Nanobody substitutions against a C15orf40 homolog

Target, the probable UPF0235 protein C15orf40 homolog from Coccomyxa: MKSSRDNTQKRETQTTRGLPPYLRHLSGDSISIAVNVKPGSKVNNITVNKELVSLAISAPAREGEANASAASFLADVFGVKKRQVELSVGSKCREKVFKIYGLNSEQAMESLKQASCQP

Starting nanobody binder, numbered sequentially along its chain: QVQLQESGGGLVQAGGSLRLSCAVSGSISSFLALGWYRQAPGKQREFVASIIRRRLTEYRDSVKGRFTISRDNAKNTVYLQMNSLKPEDTAVYYCNAIKADEDDIFEYYTYWGQGTQVTVSS

Backbone model:
Amino acid sequence: MKSSRDNTQKRETQTTRGLPPYLRHLSGDSISIAVNVKPGSKVNNITVNKELVSLAISAPAREGEANASAASFLADVFGVKKRQVELSVGSKCREKVFKIYGLNSEQAMESLKQASCQP
Amino acid sequence: QVQLQESGGGLVQAGGSLRLSCAVSGSISSFLALGWYRQAPGKQREFVASIIRRRLTEYRDSVKGRFTISRDNAKNTVYLQMNSLKPEDTAVYYCNAIKADEDDIFEYYTYWGQGTQVTVSS
């Protein structure tokens, strides 16, 4: 896919089909994903809608435990190792951004679609 | 139809500051994310900054601490405050906006402005 989107000399606003607002390609095989983390749930769960991805995490509301559990759960969802998932933004907030290495945006979208269709 | 118009670019000496603006036609609140990308000659367009769901901000590592993205809903405008500018920040800066499809939760549209030139001299 060309990043230049047609011709850079065009003067009109251009529209392309793209990624969701919560998912962004970084470089190489890496992405960032923005999620809302809710600790203290009975089970781990992921919910995807038009605006956001929500993680229900069974870990306590302690910041470090919820962050680690969310990273581990994301690794499971995306089929990557825990060390490939890094918290980038929102250590003390429910809204967080994680970087995931070794995963491109197409693979990430596929995993999210599968997770949203689980029985 | 959505239109994005960037302004505020120009020539500035290293260490200086510029504030880019992006005027958005219609309501800025209808977009799920707003952001800035840049492209230097002969290079691919690269991410600079975004504001997601009104307050979650994300930055390219090389601009963290120097650049700040913000929005003014009343003026339907997105800003990029650029401080401590370096020659490597020289590029055409593009505003973008993301809107969701009404029916498909995995379909999104990205709108792009025409760009504004930022040149940082030594």
């Amino acid at each position: 896919m060309k990043s230049s989107r047609d011709n850079t000399q065009k003067r009109e606003t251009q529209t392309t089909r793209g990624l969701p607002p919560y998912l962004r390609h970084l470089s190489g095989d890496s992405i960032s994903i923005a999620v809302n983390v809710k600790p203290g749930s009975k089970v781990n769960n992921i919910t995807v809608n038009k605006e956001l991805v929500s993680l229900a995490i069974s870990a306590p509301a302690r910041e470090g435990e919820a962050n680690a559990s969310a990273a581990s759960f994301l690794a499971d969802v995306f089929g990557v190792k825990k060390r490939q998932v890094e918290l980038s933004v929102g250590s003390k907030c429910r809204e967080k951004v994680f970087k995931i290495y070794g995963l491109n945006s197409e693979q990430a979208m596929e995993s999210l679609k599968q997770a949203s269709c689980q029985p | 139809q959505v239109q994005l118009q960037e302004s505020g670019g120009g020539l500035v000496q290293a260490g200086g500051s510029l504030r880019l603006s992006c005027a958005v036609s219609g309501s800025i609140s209808s977009f799920l994310a707003l952001g800035w990308y840049r492209q230097a000659p002969g290079k691919q367009r690269e991410f600079v900054a975004s504001i997601i769901r009104r307050r979650l901000t994300e930055y390219r590592d090389s601009v963290k601490g120097r650049f700040t993205i913000s929005r003014d809903n009343a003026k339907n405008t997105v800003y990029l405050q650029m401080n401590s500018l370096k020659p490597e920040d020289t590029a055409v800066y593009y505003c973008n906006a993301i809107k969701a499809d009404e029916d498909d939760i995995f379909e999104y549209y990205t709108y792009w402005g025409q760009g504004t030139q930022v040149t940082v001299s030594s």

All structures and outcomes below were computed with a structural model and remain unverified predictions.

Candidate 1. For binding to the target, R55S was predicted to be beneficial relative to the starting design. The CDR2 arginine had formed a salt bridge with target E95, which serine only grazed, while binder Y109 gained packing against target R17. That salt bridge was evidently dispensable, though the contacts did not fully explain the gain. This design became the reference.

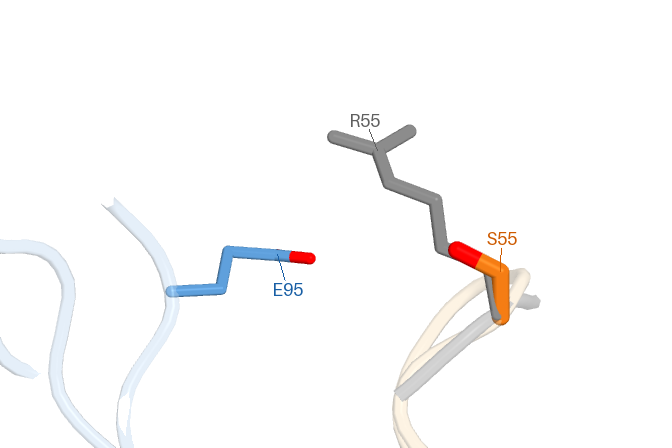
R55S near target E95, with the old side chain gray, the new one orange and target residues blue. In every panel, a dashed line is a polar contact in that particular model; some don't hold up in repeat predictions, and the text doesn't count them.

Candidate 2. S50T and D101S together improved predicted binding. In CDR2, neither serine nor threonine at position 50 contacted the target consistently here. In CDR3, position 101 kept its backbone hydrogen bond to target K50. The contacts offered no explanation, and neither substitution could be credited alone. Both were carried into the new reference.

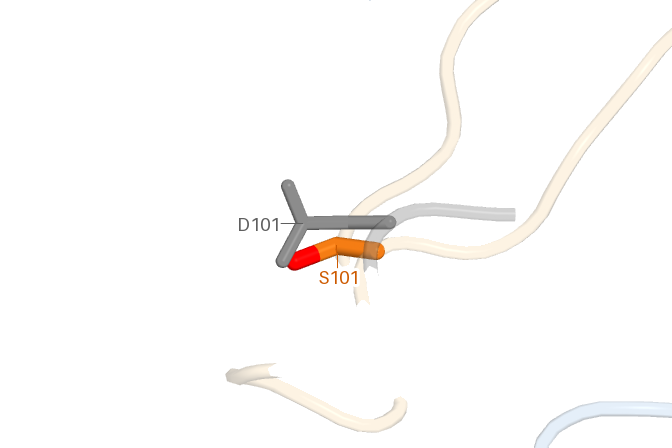
D101S, with no target residue near enough to draw.

Candidate 3. Where E102H was made, the binder's predicted affinity was preserved. The CDR3 glutamate had made a backbone hydrogen bond to target K50, whereas histidine scarcely reached that residue. Neither the bond nor the negative charge seemed essential. The reference was unchanged.

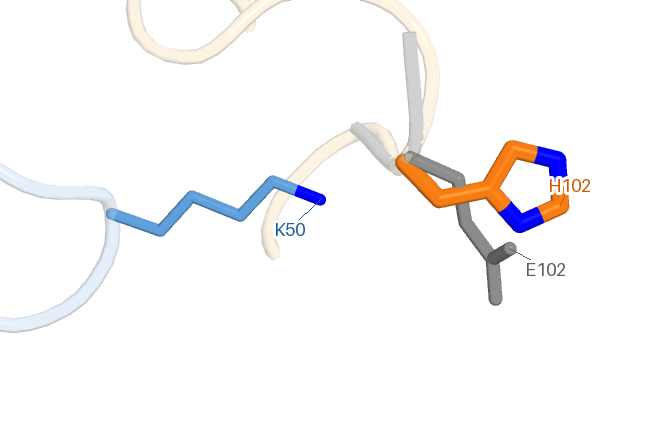
E102H beside target K50.

Candidate 4. For modelled binding, the CDR2 pair L56W and E58L was harmful. Tryptophan exchanged leucine's packing on target V97 for target A34, V35 and E95. Leucine at 58 could not reproduce glutamate's salt bridge with target R24 or its hydrogen bond to target S32. Binder R53 also lost its packing on target L52 and its salt bridge with target E95, although binder L32 gained target K50. Added bulk and lost polar pairing could both have contributed. Neither substitution was kept.

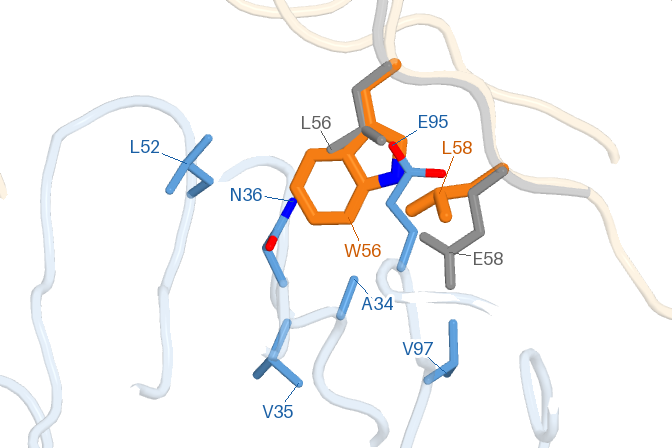
L56W and E58L among target A34, V35, N36, L52, E95 and V97, with the old binder laid onto the new pose.

Candidate 5. T110N had no appreciable effect on predicted binding. Both threonine and asparagine at this CDR3 position made a backbone-to-backbone hydrogen bond with target T16. Such a bond needs no particular side chain, and asparagine added no contact. The reference kept threonine.

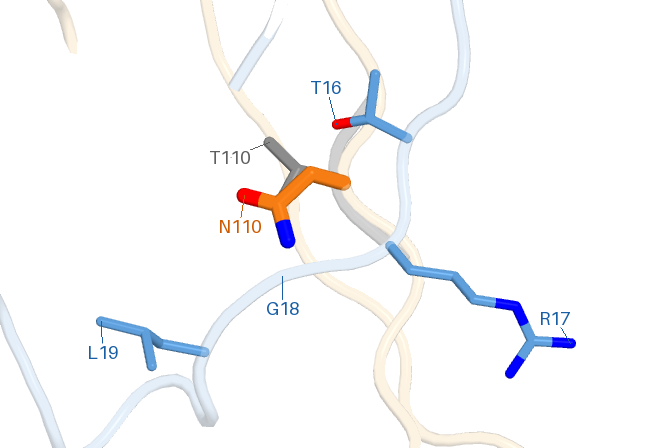
T110N alongside target T16, R17, G18 and L19.

Candidate 6. With T110Y, predicted affinity climbed. Tyrosine preserved the backbone bond with target T16, packed against target G18 and L19, and hydrogen-bonded to the backbone of that leucine. Its long ring and hydroxyl apparently reached a surface that the shorter side chains had missed, outweighing binder A33's lost packing on target P21. This became the reference.

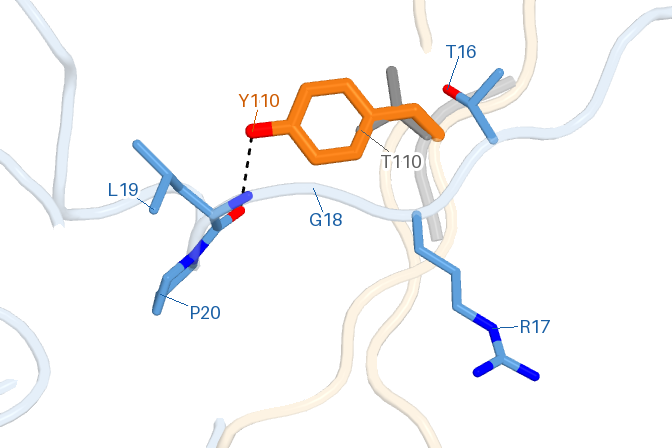
T110Y alongside target residues T16 to P20.

Candidate 7. For predicted binding, Y111N was inconsequential. The CDR3 tyrosine had rested on target T13 and T15. Asparagine instead hydrogen-bonded to target T15, and binder E58 gained packing on target V97. These threonines offer both methyl and hydroxyl groups, which may explain why either partner served. The reference stood.

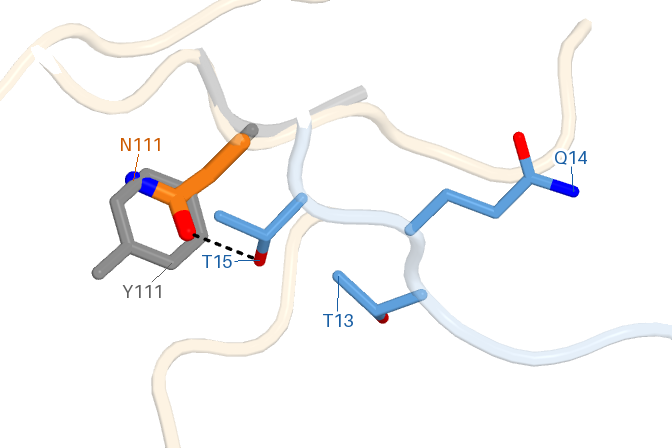
Y111N beside target T13, Q14 and T15.

Candidate 8. A33V greatly weakened predicted binding. The CDR1 alanine had only brushed target P21, whereas valine packed against it, and binder T50 gained a hydrogen bond to target R24. These added contacts did not account for the loss; possibly a branched side chain crowded the rigid proline. Alanine was retained.

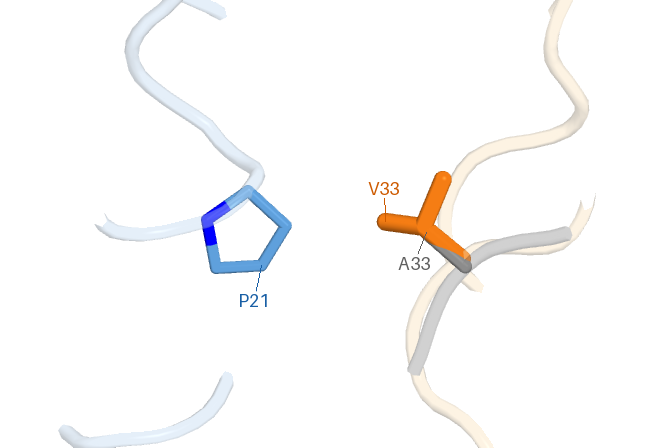
A33V next to target P21.

Candidate 9. Where T50W was made, modelled affinity slipped. In the current reference, this CDR2 threonine packed on target R24. Tryptophan reached both target R24 and P21, but hydrogen bonds from binder Y37 to target R24 and from binder E58 to target S32 disappeared. The large ring probably disturbed these polar neighbors, and it was not kept.

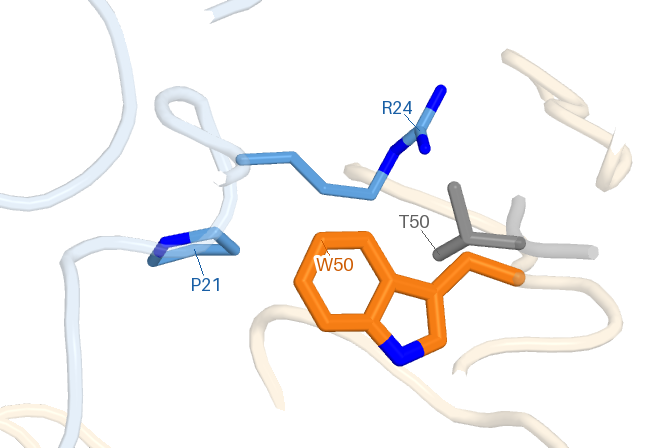
T50W near target P21 and R24.

Candidate 10. For binding, T57L was predicted to make little difference. Both side chains at this CDR2 position lay just at the edge of target V89, so the added hydrophobic surface seemingly went unused. Binder E102 picked up a backbone hydrogen bond to target K50 without evident benefit. The reference was unchanged.

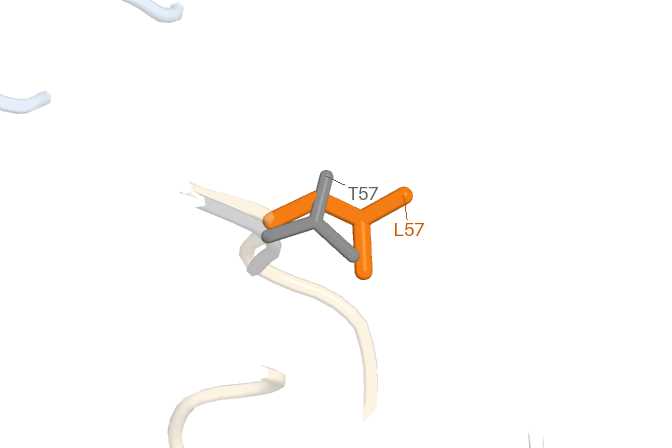
T57L, with no target residue within drawing range.

Candidate 11. A33G and L56T together left predicted binding about the same. Glycine, like alanine, hardly met target P21. Threonine replaced leucine's packing on target E95 and V97 with a hydrogen bond to that glutamate. Smaller residues appeared tolerable at both positions, although opposing effects could have cancelled. Neither was carried forward.

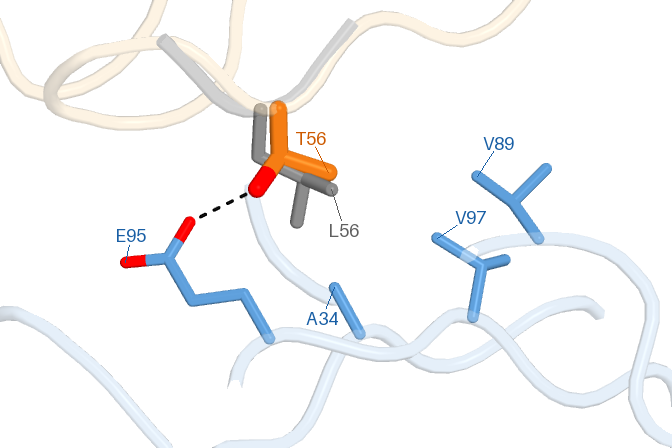
L56T among target A34, V89, E95 and V97.

Candidate 12. With Y110D, predicted affinity fell. Aspartate held the backbone bond with target T16 but lost tyrosine's packing on target G18 and L19 and its hydrogen bond to the latter's backbone. New packing of binder A33 and I52 on target P21 did not compensate. With candidates 5 and 6, this suggested that the position rewarded tyrosine's reach. Tyrosine stayed.

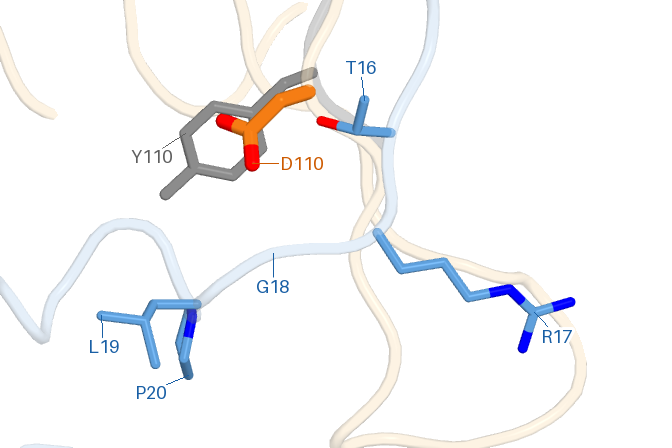
Y110D alongside target residues T16 to P20.

Candidate 13. For binding, T50E combined with E107H was predicted to be detrimental. E50 replaced threonine's packing on target R24 with a salt bridge, and binder Y110 gained a hydrogen bond to the same arginine. However, binder Y37 and E58 lost their bonds to it, suggesting competition for one partner. In CDR3, H107 traded a salt bridge with target R17 for a hydrogen bond and packing. Either substitution could have been responsible, and both were dropped.

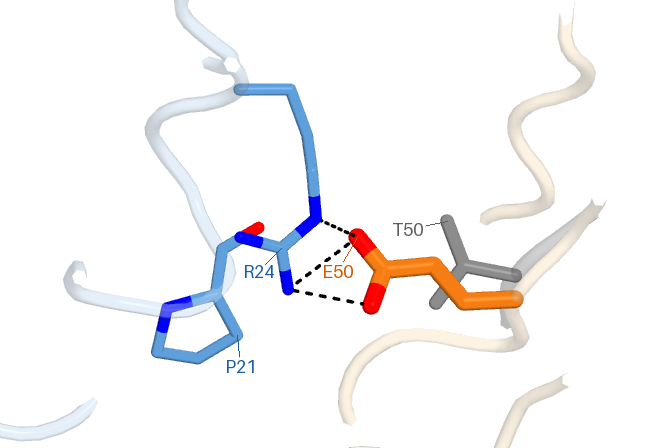
T50E near target P21 and R24.

Candidate 14. L32F sharply weakened predicted binding. The CDR1 leucine had packed on target P21 and E51; phenylalanine kept both and added target Y22. Binder A33, R53 and I105 also gained contacts, but binder F106 lost target S116 and binder Y108 lost its packing on target K50. The larger ring may have unsettled these CDR3 aromatics. The reference kept leucine.

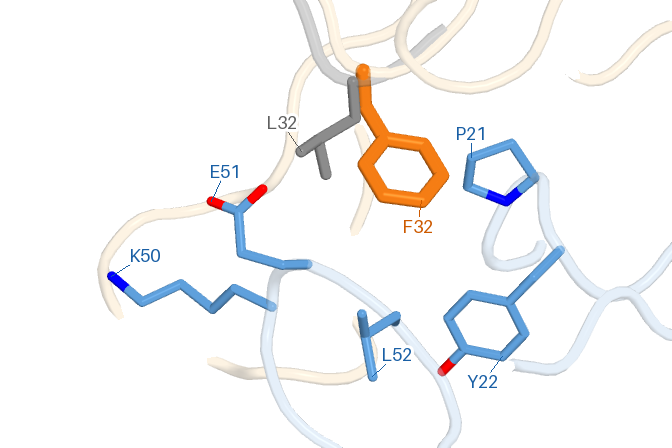
L32F among target P21, Y22, K50, E51 and L52.

Candidate 15. Where L56W was made alone, predicted affinity declined. Tryptophan packed on target E95 and V97 as leucine had, while binder A33 gained target P21 and binder E58 gained target V97. No lost contact explained the result, but together with candidates 4 and 11 it suggested limited room for bulk. The reference stood.

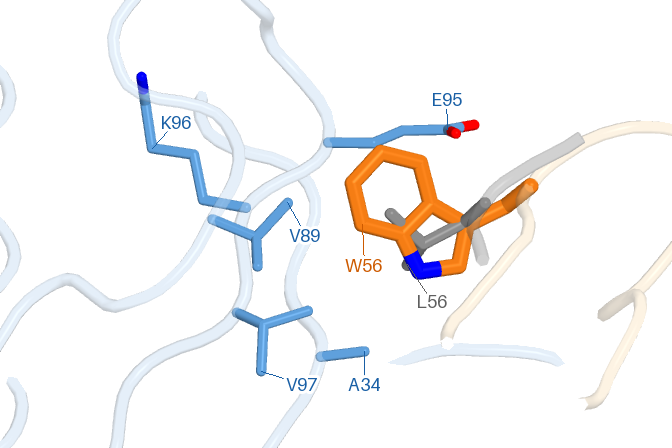
L56W among target A34, V89, E95, K96 and V97.

Candidate 16. For predicted binding, L32R with I98W was severely harmful. Both original side chains, in CDR1 and CDR3 respectively, had packed on target P21, and the leucine also on target E51. The new complex could not be modelled reliably, so its contacts were unknown. Charge and bulk around the proline were plausible but inseparable causes. Neither substitution was kept.

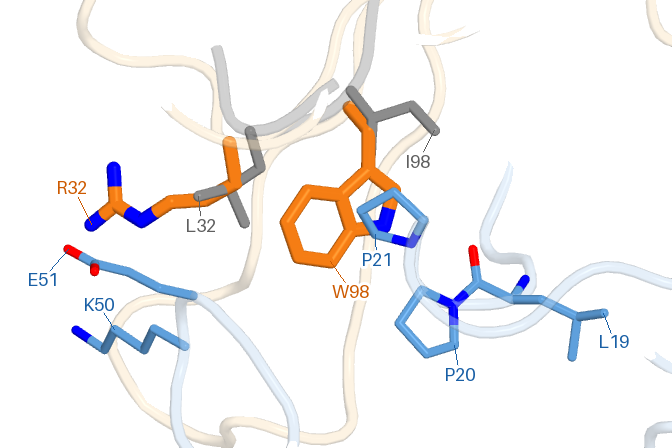
L32R and I98W with target L19, P20, P21, K50 and E51.

Candidate 17. A100I weakened modelled binding. Both side chains at this CDR3 position packed on target K50. Binder A33 gained packing on target P21, and binder R53 a hydrogen bond to the backbone of target E51. The contacts left the decline unexplained, though isoleucine may have been too large. Alanine was retained.

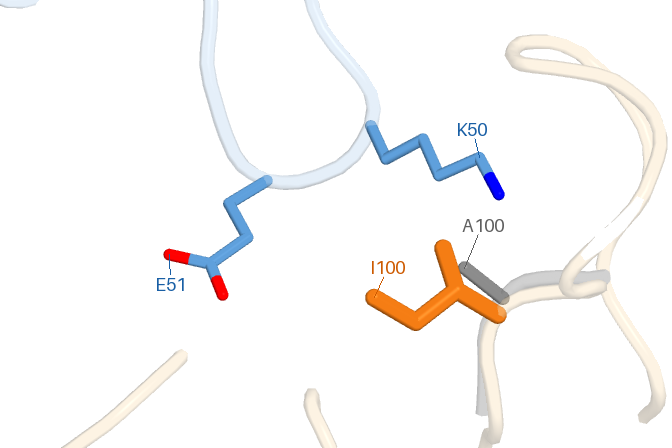
A100I beside target K50 and E51.

The best design was candidate 6, carrying S50T, R55S, D101S and T110Y. It was predicted to bind far better than the start, with a confidently modelled interface.

Final sequence: QVQLQESGGGLVQAGGSLRLSCAVSGSISSFLALGWYRQAPGKQREFVATIIRRSLTEYRDSVKGRFTISRDNAKNTVYLQMNSLKPEDTAVYYCNAIKASEDDIFEYYYYWGQGTQVTVSS

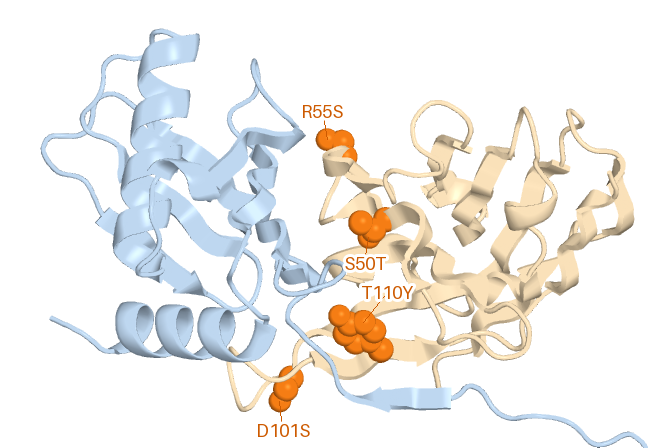
The final complex, with the target pale blue, the binder pale orange and side chains differing from the start as orange spheres.

The predictions favored a binder that followed target Q14 to G18 with backbone hydrogen bonds from Y108, Y110 and W112. Tyrosine suited position 110, adding packing and a hydrogen bond at target L19. Binder F106 covered target V48, M109, L112, K113 and S116, and binder Y108 covered target L19 to P21 and K50, though neither aromatic was varied.

Around target P21 and K50, the predictions favored keeping aliphatic side chains at their existing size: binder L32, A33, I98 and A100. Around target R24, they favored a compact residue at binder position 50, with binder Y37 and E58 as polar partners. Binder R53, D61 and E107 supplied salt bridges to target E95, K99 and R17, respectively, while position 55 did better with serine than arginine. Binder positions 57, 102 and 111 tolerated the replacements tried.

The changes to avoid, by these predictions, were added bulk at binder positions 32, 33, 50, 56 and 100, a short side chain at 110, and new contacts that displaced the existing bonds to target R24.